Editing a minibinder against bacterial single-stranded DNA-binding protein

The target is bacterial single-stranded DNA-binding protein: MSVNKVILVGNVGKDPEVRHLDSGVAVANFPLATSETYLAKNGDRVTTTEWHNIVLWRGLADVAEKYVTKGRQLYIEGRIRTRSYDDKDGNKRYITEIYGDVMQMLGSRNDNQSSDNQSSQYNENQNSSSSKGNQKEPDFEESEGDDDLPF

The starting binder is: SEYELTPAEERRLMEAFSERNMRVHALDPELMRAGGLSDAEIDAIMDAATEAMWEGFFADYYRILEERRRRQ

The predicted pose of the binder on its target:
């Protein structure tokens, strides 16, 4: 048995591209940036940025469509997959994708309209009556533990 | 539902998505800029490539569904 696990905290580089299949299943794709700063041998501070291609399916893609925008900070757990292609000069190049299994949004700014940063685990029955239901946080405490990792 | 994929079909579609998306990422905006294209022109090319990728993705999805119908 082996382990394929990636854990990222970073910032969204572009609004997600999202599409829905006729079944209702969503697929989302967006870049996520992570950065690291270290002290070089000559004393200079160097910051490096890695860009990650995030792919989400189903409920996580629905959450991304509703709540993820450029600049947002996210916590992502997922699995990595690397593919190669030959460029026009014949050199082999590699592209790596992160298939997300868990996503949490960090650092919300809007109190009254805040979209919670947790995966959307709506177990509501119905009832939704439109009474000023702009305030939806009460039903969620911390639900990111619901998405068990597939081990 | 006739639109739902089995797990194996979903994996096949995910593979097709990755292959098409890889071709979008193979485009080189810096090379286009060196060739004289403006940022707006480069953005338009990248947007068109992304849309073509999604069009192909849905074509793959419907092809998978059609193949399944023929086997039934």
């Amino acid at each position: 048995m082996s382990v394929n696990k990636v854990i990222l905290v970073g910032n969204v580089g572009k609004d997600p591209e999202v599409r829905h299949l006729d079944s209702g299943v969503a697929v989302a794709n967006f870049p996520l940036a992570t950065s690291e700063t270290y002290l070089a041998k000559n004393g200079d501070r160097v910051t490096t940025t890695e860009w990650h291609n995030i792919v989400l399916w189903r409920g996580l893609a629905d959450v991304a469509e509703k709540y993820v925008t450029k600049g947002r900070q996210l916590y992502i757990e997922g699995r990595i997959r690397t593919r190669s292609y030959d460029d026009k000069d014949g050199n082999k190049r590699y592209i790596t994708e992160i298939y997300g299994d868990v996503m949490q949004m960090l650092g919300s700014r809007n109190d009254n309209q805040s979209s919670d940063n947790q995966s959307s685990q709506y177990n509501e029955n119905q009832n939704s009556s439109s009474s000023k239901g702009n305030q939806k946080e009460p039903d969620f405490e911390e639900s990111e533990g619901d998405d068990d990792l597939p081990f | 539902s006739e639109y739902e994929l089995t797990p194996a079909e979903e994996r096949r579609l995910m593979e097709a998505f990755s292959e098409r998306n890889m071709r979008v990422h193979a485009l080189d905006p810096e090379l286009m800029r060196a060739g004289g294209l403006s940022d707006a022109e480069i953005d338009a090319i990248m947007d068109a490539a992304t849309e073509a990728m999604w069009e192909g993705f849905f074509a793959d999805y419907y092809r998978i569904l059609e193949e399944r119908r023929r086997r039934q």

All structures and outcomes here are computed predictions, and none comes from an experiment.

1. What happens when the starting binder takes Y3W, S18T and E19Q? Predicted affinity decreases sharply. Before the edits, the binder's loop residue Tyr3 rests against target Asp22 and Ser23. In binder helix 1, Ser18 hydrogen-bonds to target Glu97 and Tyr99, and Glu19 grazes target Arg83. The variant cannot be placed reliably. Threonine's extra methyl group may crowd a polar site, but any of the edits could be responsible.

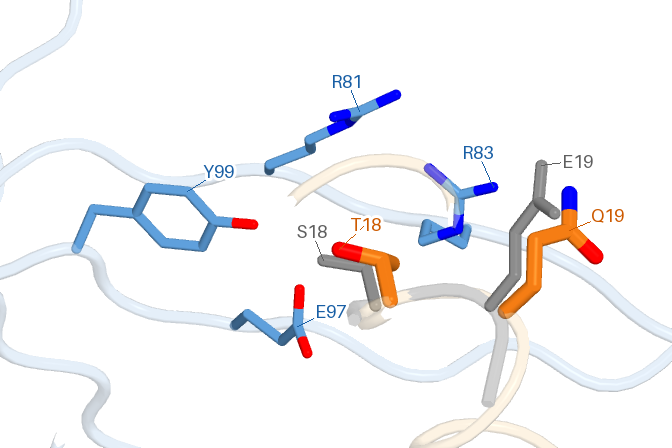
S18T and E19Q are overlaid on the earlier pose, with old side chains gray, new ones orange, and target Arg81, Arg83, Glu97 and Tyr99 blue. Throughout, dashed lines are the polar contacts of just the one model drawn; the description keeps to bonds found in a majority of the models.

2. How does T50F, in binder helix 3, fare alone? It decreases predicted affinity. The binder's small Thr50 sits against target Glu17, and with phenylalanine there the binding arrangement becomes uncertain. A large nonpolar ring may be an awkward neighbor for that carboxylate, at least in this version of the binder. The starting sequence remains the best design so far.

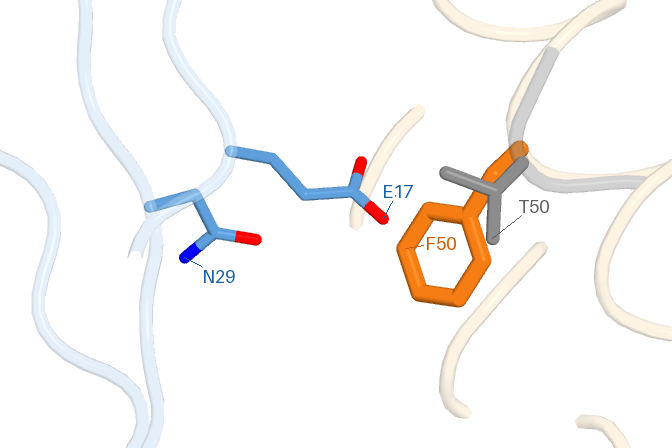
T50F is shown with target Glu17 and Asn29.

3. What do Y3L, F58Y and Y62R do together? Predicted affinity decreases. Binder Leu3 keeps the contacts with target Asp22 and Ser23. In helix 3, Tyr58 adds a hydrogen bond to the backbone of target His20, and Arg62 replaces a hydrogen bond and packing at target Asp22 with a salt bridge. Elsewhere, binder Ser18 loses its bond to target Tyr99. The losses may outweigh the gains, though the contacts single out no cause.

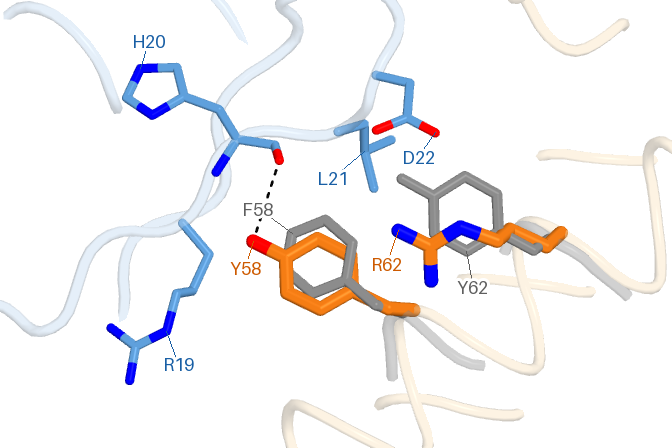
F58Y and Y62R appear beside target Arg19, His20, Leu21 and Asp22.

4. Which way do E15D and F58M move the design? Predicted affinity increases, and both edits carry forward. In binder helix 1, the shorter Asp15 keeps the salt bridges to target Arg81 and Arg83 and also nestles against the latter. Binder Met58 touches only target Leu21, whereas the phenylalanine also reaches target Arg19 and His20. A snugger fit of acid to arginine could explain the gain, but neither edit is tested alone.

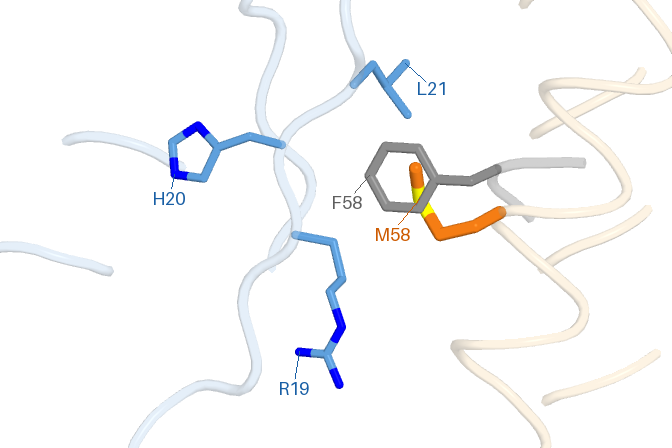
F58M is shown with target Arg19, His20 and Leu21.

5. What follows from E4P, in the binder's opening loop, and E10P, in helix 1? Predicted affinity decreases greatly. In the best design so far, Glu4 contacts target Ser23, while Glu10 lies against target Trp57 and Pro150 and forms a salt bridge with target Arg58. No dependable complex emerges for the variant. Proline at position 10 removes the charge and may distort the helix, though E4P could contribute too.

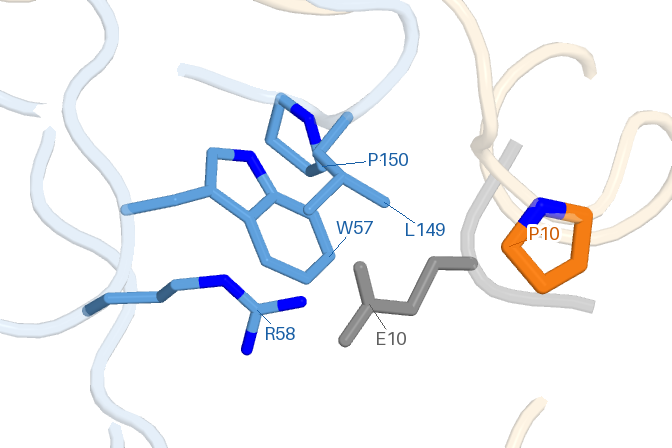
E10P is overlaid on the earlier pose near target Trp57, Arg58, Leu149 and Pro150.

6. How does the binder respond to M58Y alone? Its predicted affinity decreases, so Met58 stays. The methionine touches only target Leu21, while the tyrosine spreads across target Arg19, His20 and Leu21 and hydrogen-bonds to the His20 backbone. These contacts do not explain the result: a residue can touch more of the target without improving the prediction.

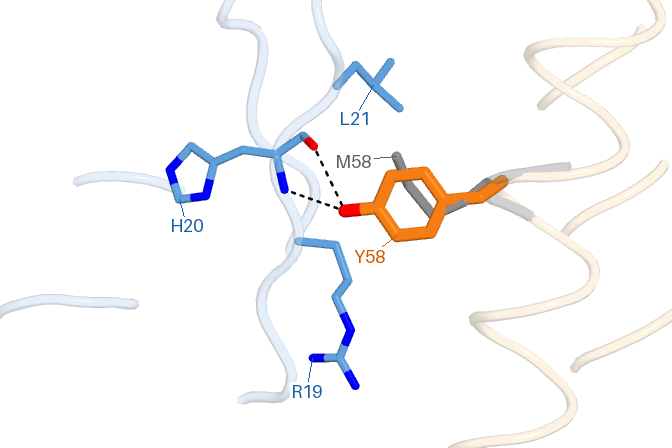
M58Y appears alongside target Arg19, His20 and Leu21.

7. What if D15T and E19S replace acids in helix 1 with small hydroxyl side chains? The result is a large decrease in predicted affinity. Beforehand, binder Asp15 pairs with target Arg81 and Arg83, and binder Glu19 brushes the latter. The variant's position is unresolved. Removing negative charge opposite these arginines is a plausible cause, although each edit's share is unknown.

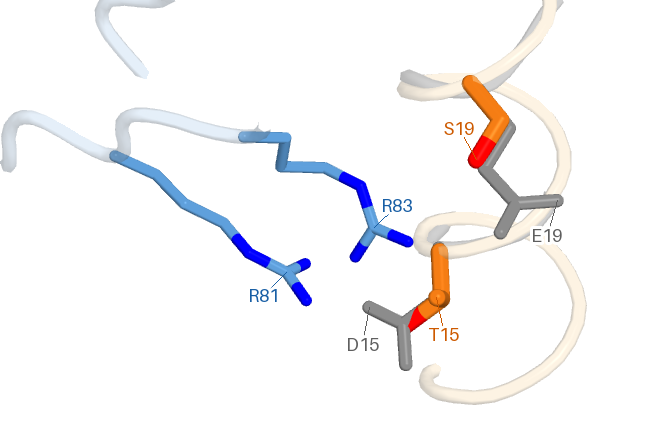
D15T and E19S are superimposed on the earlier pose beside target Arg81 and Arg83.

8. Where do F57P and Y61H, both in helix 3, lead? Predicted affinity decreases steeply, and the variant has no reliable placement. Binder Phe57 normally covers target Leu21 and Val27, while binder Tyr61 lies against target Leu21 and Asp22 and bonds to the Asp22 backbone. Proline probably disturbs the helix, and histidine offers less nonpolar surface, so either could spoil the fit to this patch.

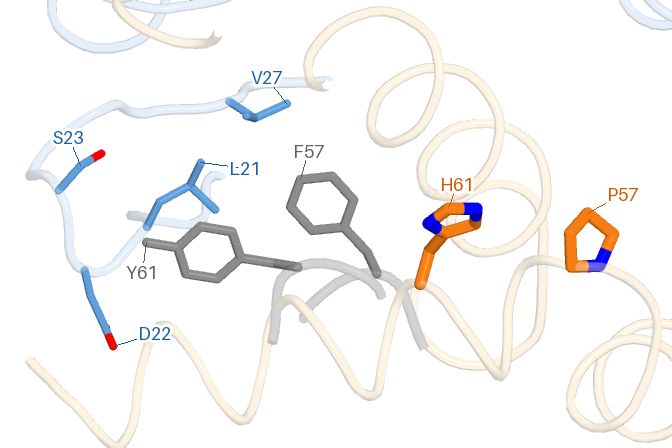
F57P and Y61H are laid onto the earlier pose with target Leu21, Asp22, Ser23 and Val27.

9. What comes of pairing S18K with M22N in helix 1? Predicted affinity decreases by a wide margin. Binder Ser18 fits beside target Arg83 while bonding to target Glu97 and Tyr99, and binder Met22 stretches over target Arg83, Ser84, Tyr85 and Ile95. The new contacts cannot be trusted. Lysine may be too long for the serine's place, and asparagine too short and polar to replace methionine.

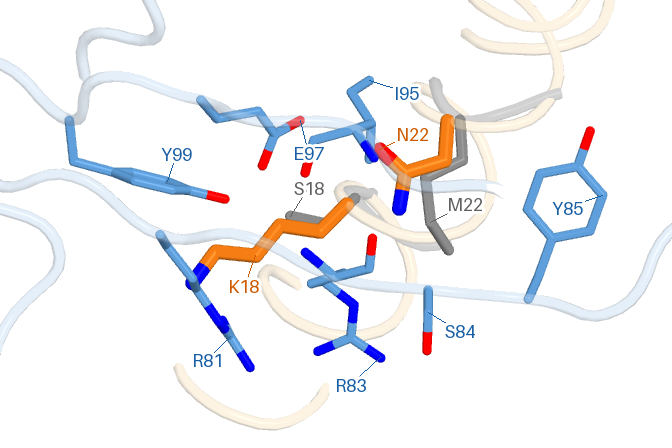
S18K and M22N are overlaid on the earlier pose among target Arg81, Arg83, Ser84, Tyr85, Ile95, Glu97 and Tyr99.

10. How does T50F fare now that the binder carries Asp15 and Met58? Predicted affinity decreases sharply. Where the threonine leans on target Glu17, the phenylalanine only skims target Lys14 and Asn29, and binder Asn21 loses its hydrogen bond to target Asn29. In this setting the ring seems to disturb a neighboring polar contact while adding little of its own.

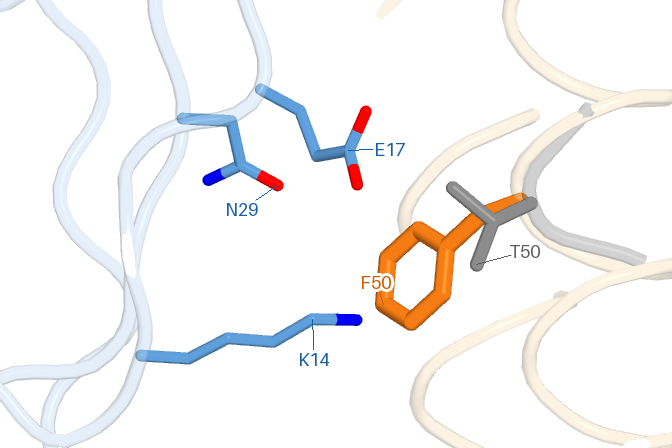
T50F is shown with target Lys14, Glu17 and Asn29.

11. What is the effect of E10V and D15L, which put hydrophobic residues into helix 1? They greatly decrease predicted affinity, leaving the complex poorly defined. Binder Glu10 pairs with target Arg58, and binder Asp15 with target Arg81 and Arg83, and neither replacement can form a salt bridge. Together with steps 5 and 7, this suggests that the target's arginines favor acidic partners.

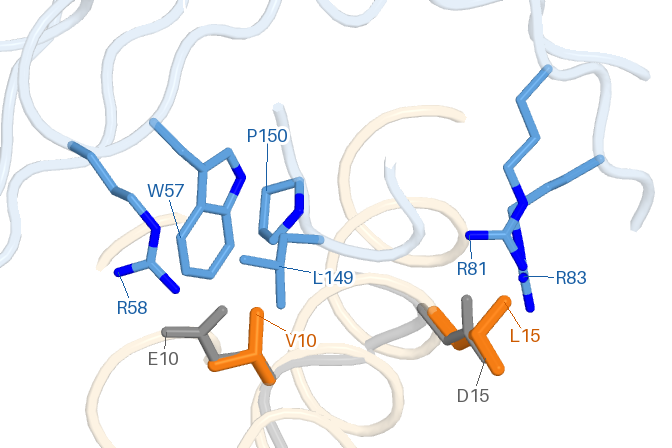
E10V and D15L are superimposed on the earlier pose with target Trp57, Arg58, Arg81, Arg83, Leu149 and Pro150.

12. What does F57L do by itself in helix 3? Predicted affinity increases greatly, making this the best design so far. Like the phenylalanine, binder Leu57 contacts target Leu21 and Val27, and the differences appear in helix 1. Binder Phe17 leaves target Asn29 and gains target Val27 and Trp57. Binder Ser18 gains a hydrogen bond to target Arg83, as binder Asp15 loses contact with that arginine. The smaller, helix-friendly leucine may let Phe17 settle onto a more hydrophobic surface.

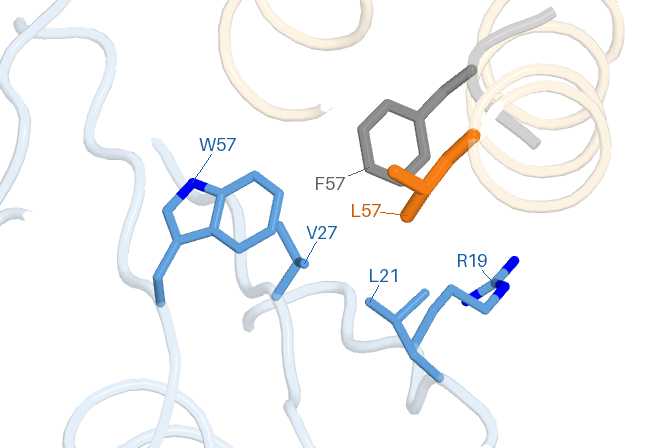
F57L appears with target Arg19, Leu21, Val27 and Trp57.

13. What happens when H25F, in helix 1, accompanies L57F? Predicted affinity decreases markedly, and the binder shifts on the target. Binder Phe25 still touches target Asn53 and Ile95 but lacks histidine's hydrogen bond to Asn53. Binder Phe17 also returns to target Asn29, giving up target Val27 and Trp57. Undoing step 12 could account for much of the loss, so the cost of H25F is unclear.

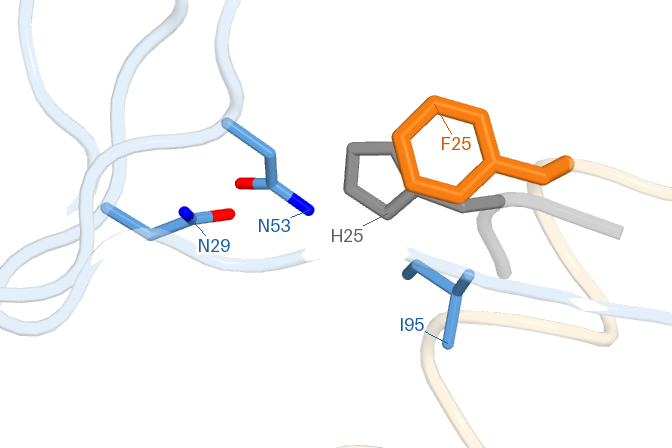
H25F is shown beside target Asn29, Asn53 and Ile95.

14. How do L13R, N21F and H25R, all in helix 1, turn out? A large decrease in predicted affinity follows, with no clear docking position. In the best design so far, Leu13 rests on target Trp57, Asn21 hydrogen-bonds to target Asn29 and Asn53, and binder His25 also bonds to Asn53. Phenylalanine cannot replace the asparagine's bonds, and the long, charged arginines may fit poorly, but these effects cannot be separated.

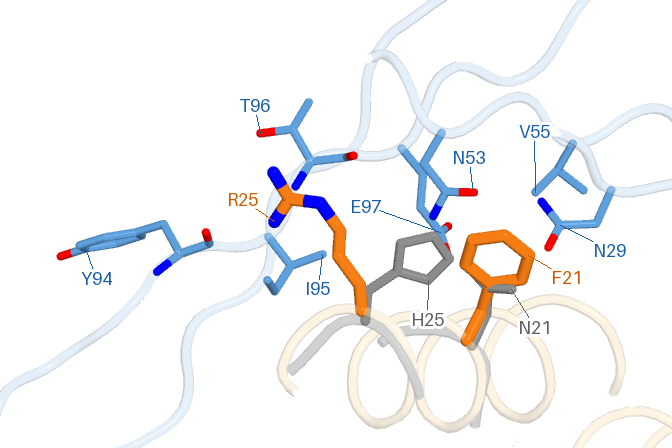
N21F and H25R are laid onto the earlier pose near target Asn29, Asn53, Val55, Tyr94, Ile95, Thr96 and Glu97.

15. What about E4L together with L57Y? Predicted affinity decreases steeply. Binder Glu4 has only a glancing contact with target Ser23, whereas binder Leu57 sits on target Leu21 and Val27. The variant's placement is uncertain. A bulky ring with a polar tip at position 57 is the likelier cause, given that leucine also outperforms phenylalanine, though E4L is not ruled out.

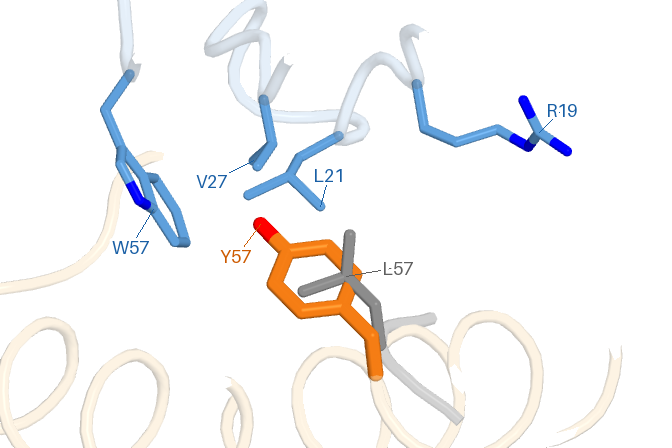
L57Y is overlaid on the earlier pose with target Arg19, Leu21, Val27 and Trp57.

16. How does R11A, in helix 1, affect the design? Predicted affinity decreases, so Arg11 stays. The binder's arginine just reaches Asp148 in the target's acidic tail, and the alanine makes no lasting contact. Loose electrostatic attraction to that tail may be useful, although so faint a contact is thin evidence.

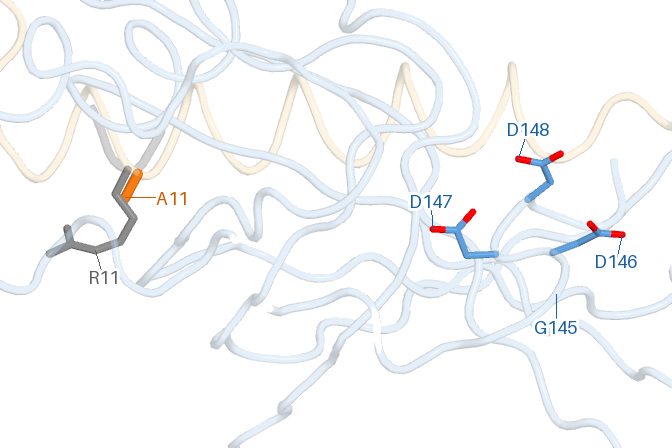
R11A is shown near target Gly145, Asp146, Asp147 and Asp148.

17. What results from combining R23A, T50F and M58Y? Predicted affinity increases, and all three edits are kept. Binder position 23, in helix 1, has no persistent target contact before or after. Binder Phe50 grazes target Glu17, as the threonine does, and also target Asn29. Binder Tyr58 keeps target Leu21 and adds target Arg19 and a bond to the His20 backbone. Binder Met22 gains target Arg81 and Glu97, and binder Tyr61 gains target Ser23, while binder Ser18 loses its bond to target Arg83. T50F and M58Y are each unfavorable alone earlier, so their effects may depend on Leu57, Ala23 or each other.

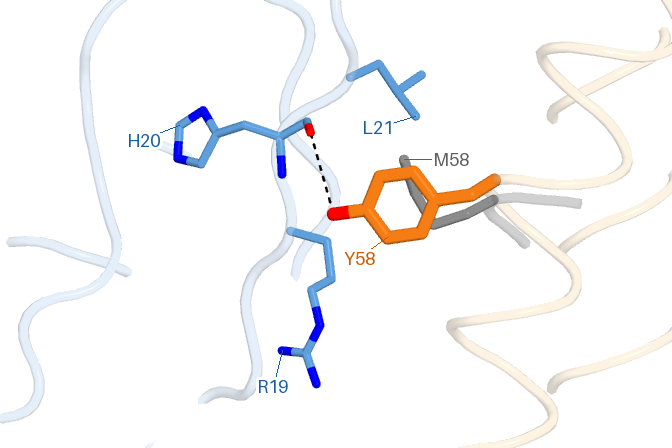
M58Y is shown with target Arg19, His20 and Leu21.

The best design overall comes from step 17. It differs from the start by E15D, R23A, T50F, F57L and F58Y, and has far higher predicted affinity and a confidently modelled interface.

Its sequence is: SEYELTPAEERRLMDAFSERNMAVHALDPELMRAGGLSDAEIDAIMDAAFEAMWEGLYADYYRILEERRRRQ

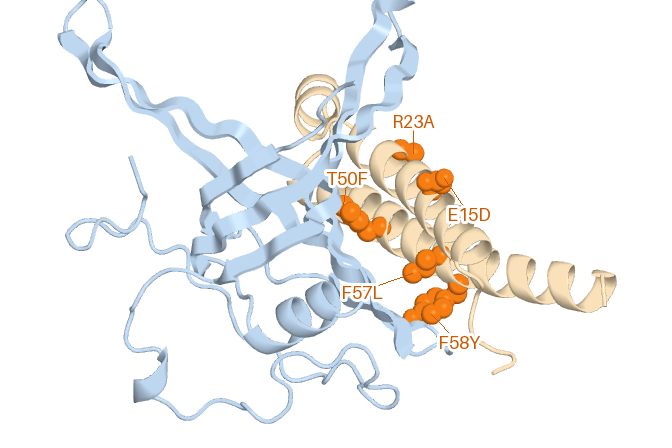
The whole final complex shows the target in pale blue and the binder in pale orange, with side chains that differ from the start as orange spheres.

The predictions favor a binder that covers the target's exposed strands with hydrophobic side chains. Binder Leu13, Met14 and Phe17 gather around target Trp57, and binder Met22 and Ala26 meet target Ile95. Binder Trp54, Leu57, Tyr58 and Tyr61 cover the area around target Leu21 and Val27. The clearest single preference is leucine over phenylalanine at binder position 57.

Around this core, the predictions favor matched polar groups. Binder acids at positions 10, 15, 19 and 51 face target Arg58, Arg81, Arg83 and Arg19, respectively. Binder Ser18, Asn21 and His25 supply compact hydrogen-bonding side chains for target Glu97, Asn29 and Asn53, and arginine is preferred to alanine at binder position 11.

The predictions disfavor prolines within the helices, loss of the acids in helix 1, and bulky replacements for its hydrogen-bonding residues, although these lessons come from combined edits. Aromatic rings at binder positions 50 and 58 appear to depend on the rest of the design and are best judged in that context.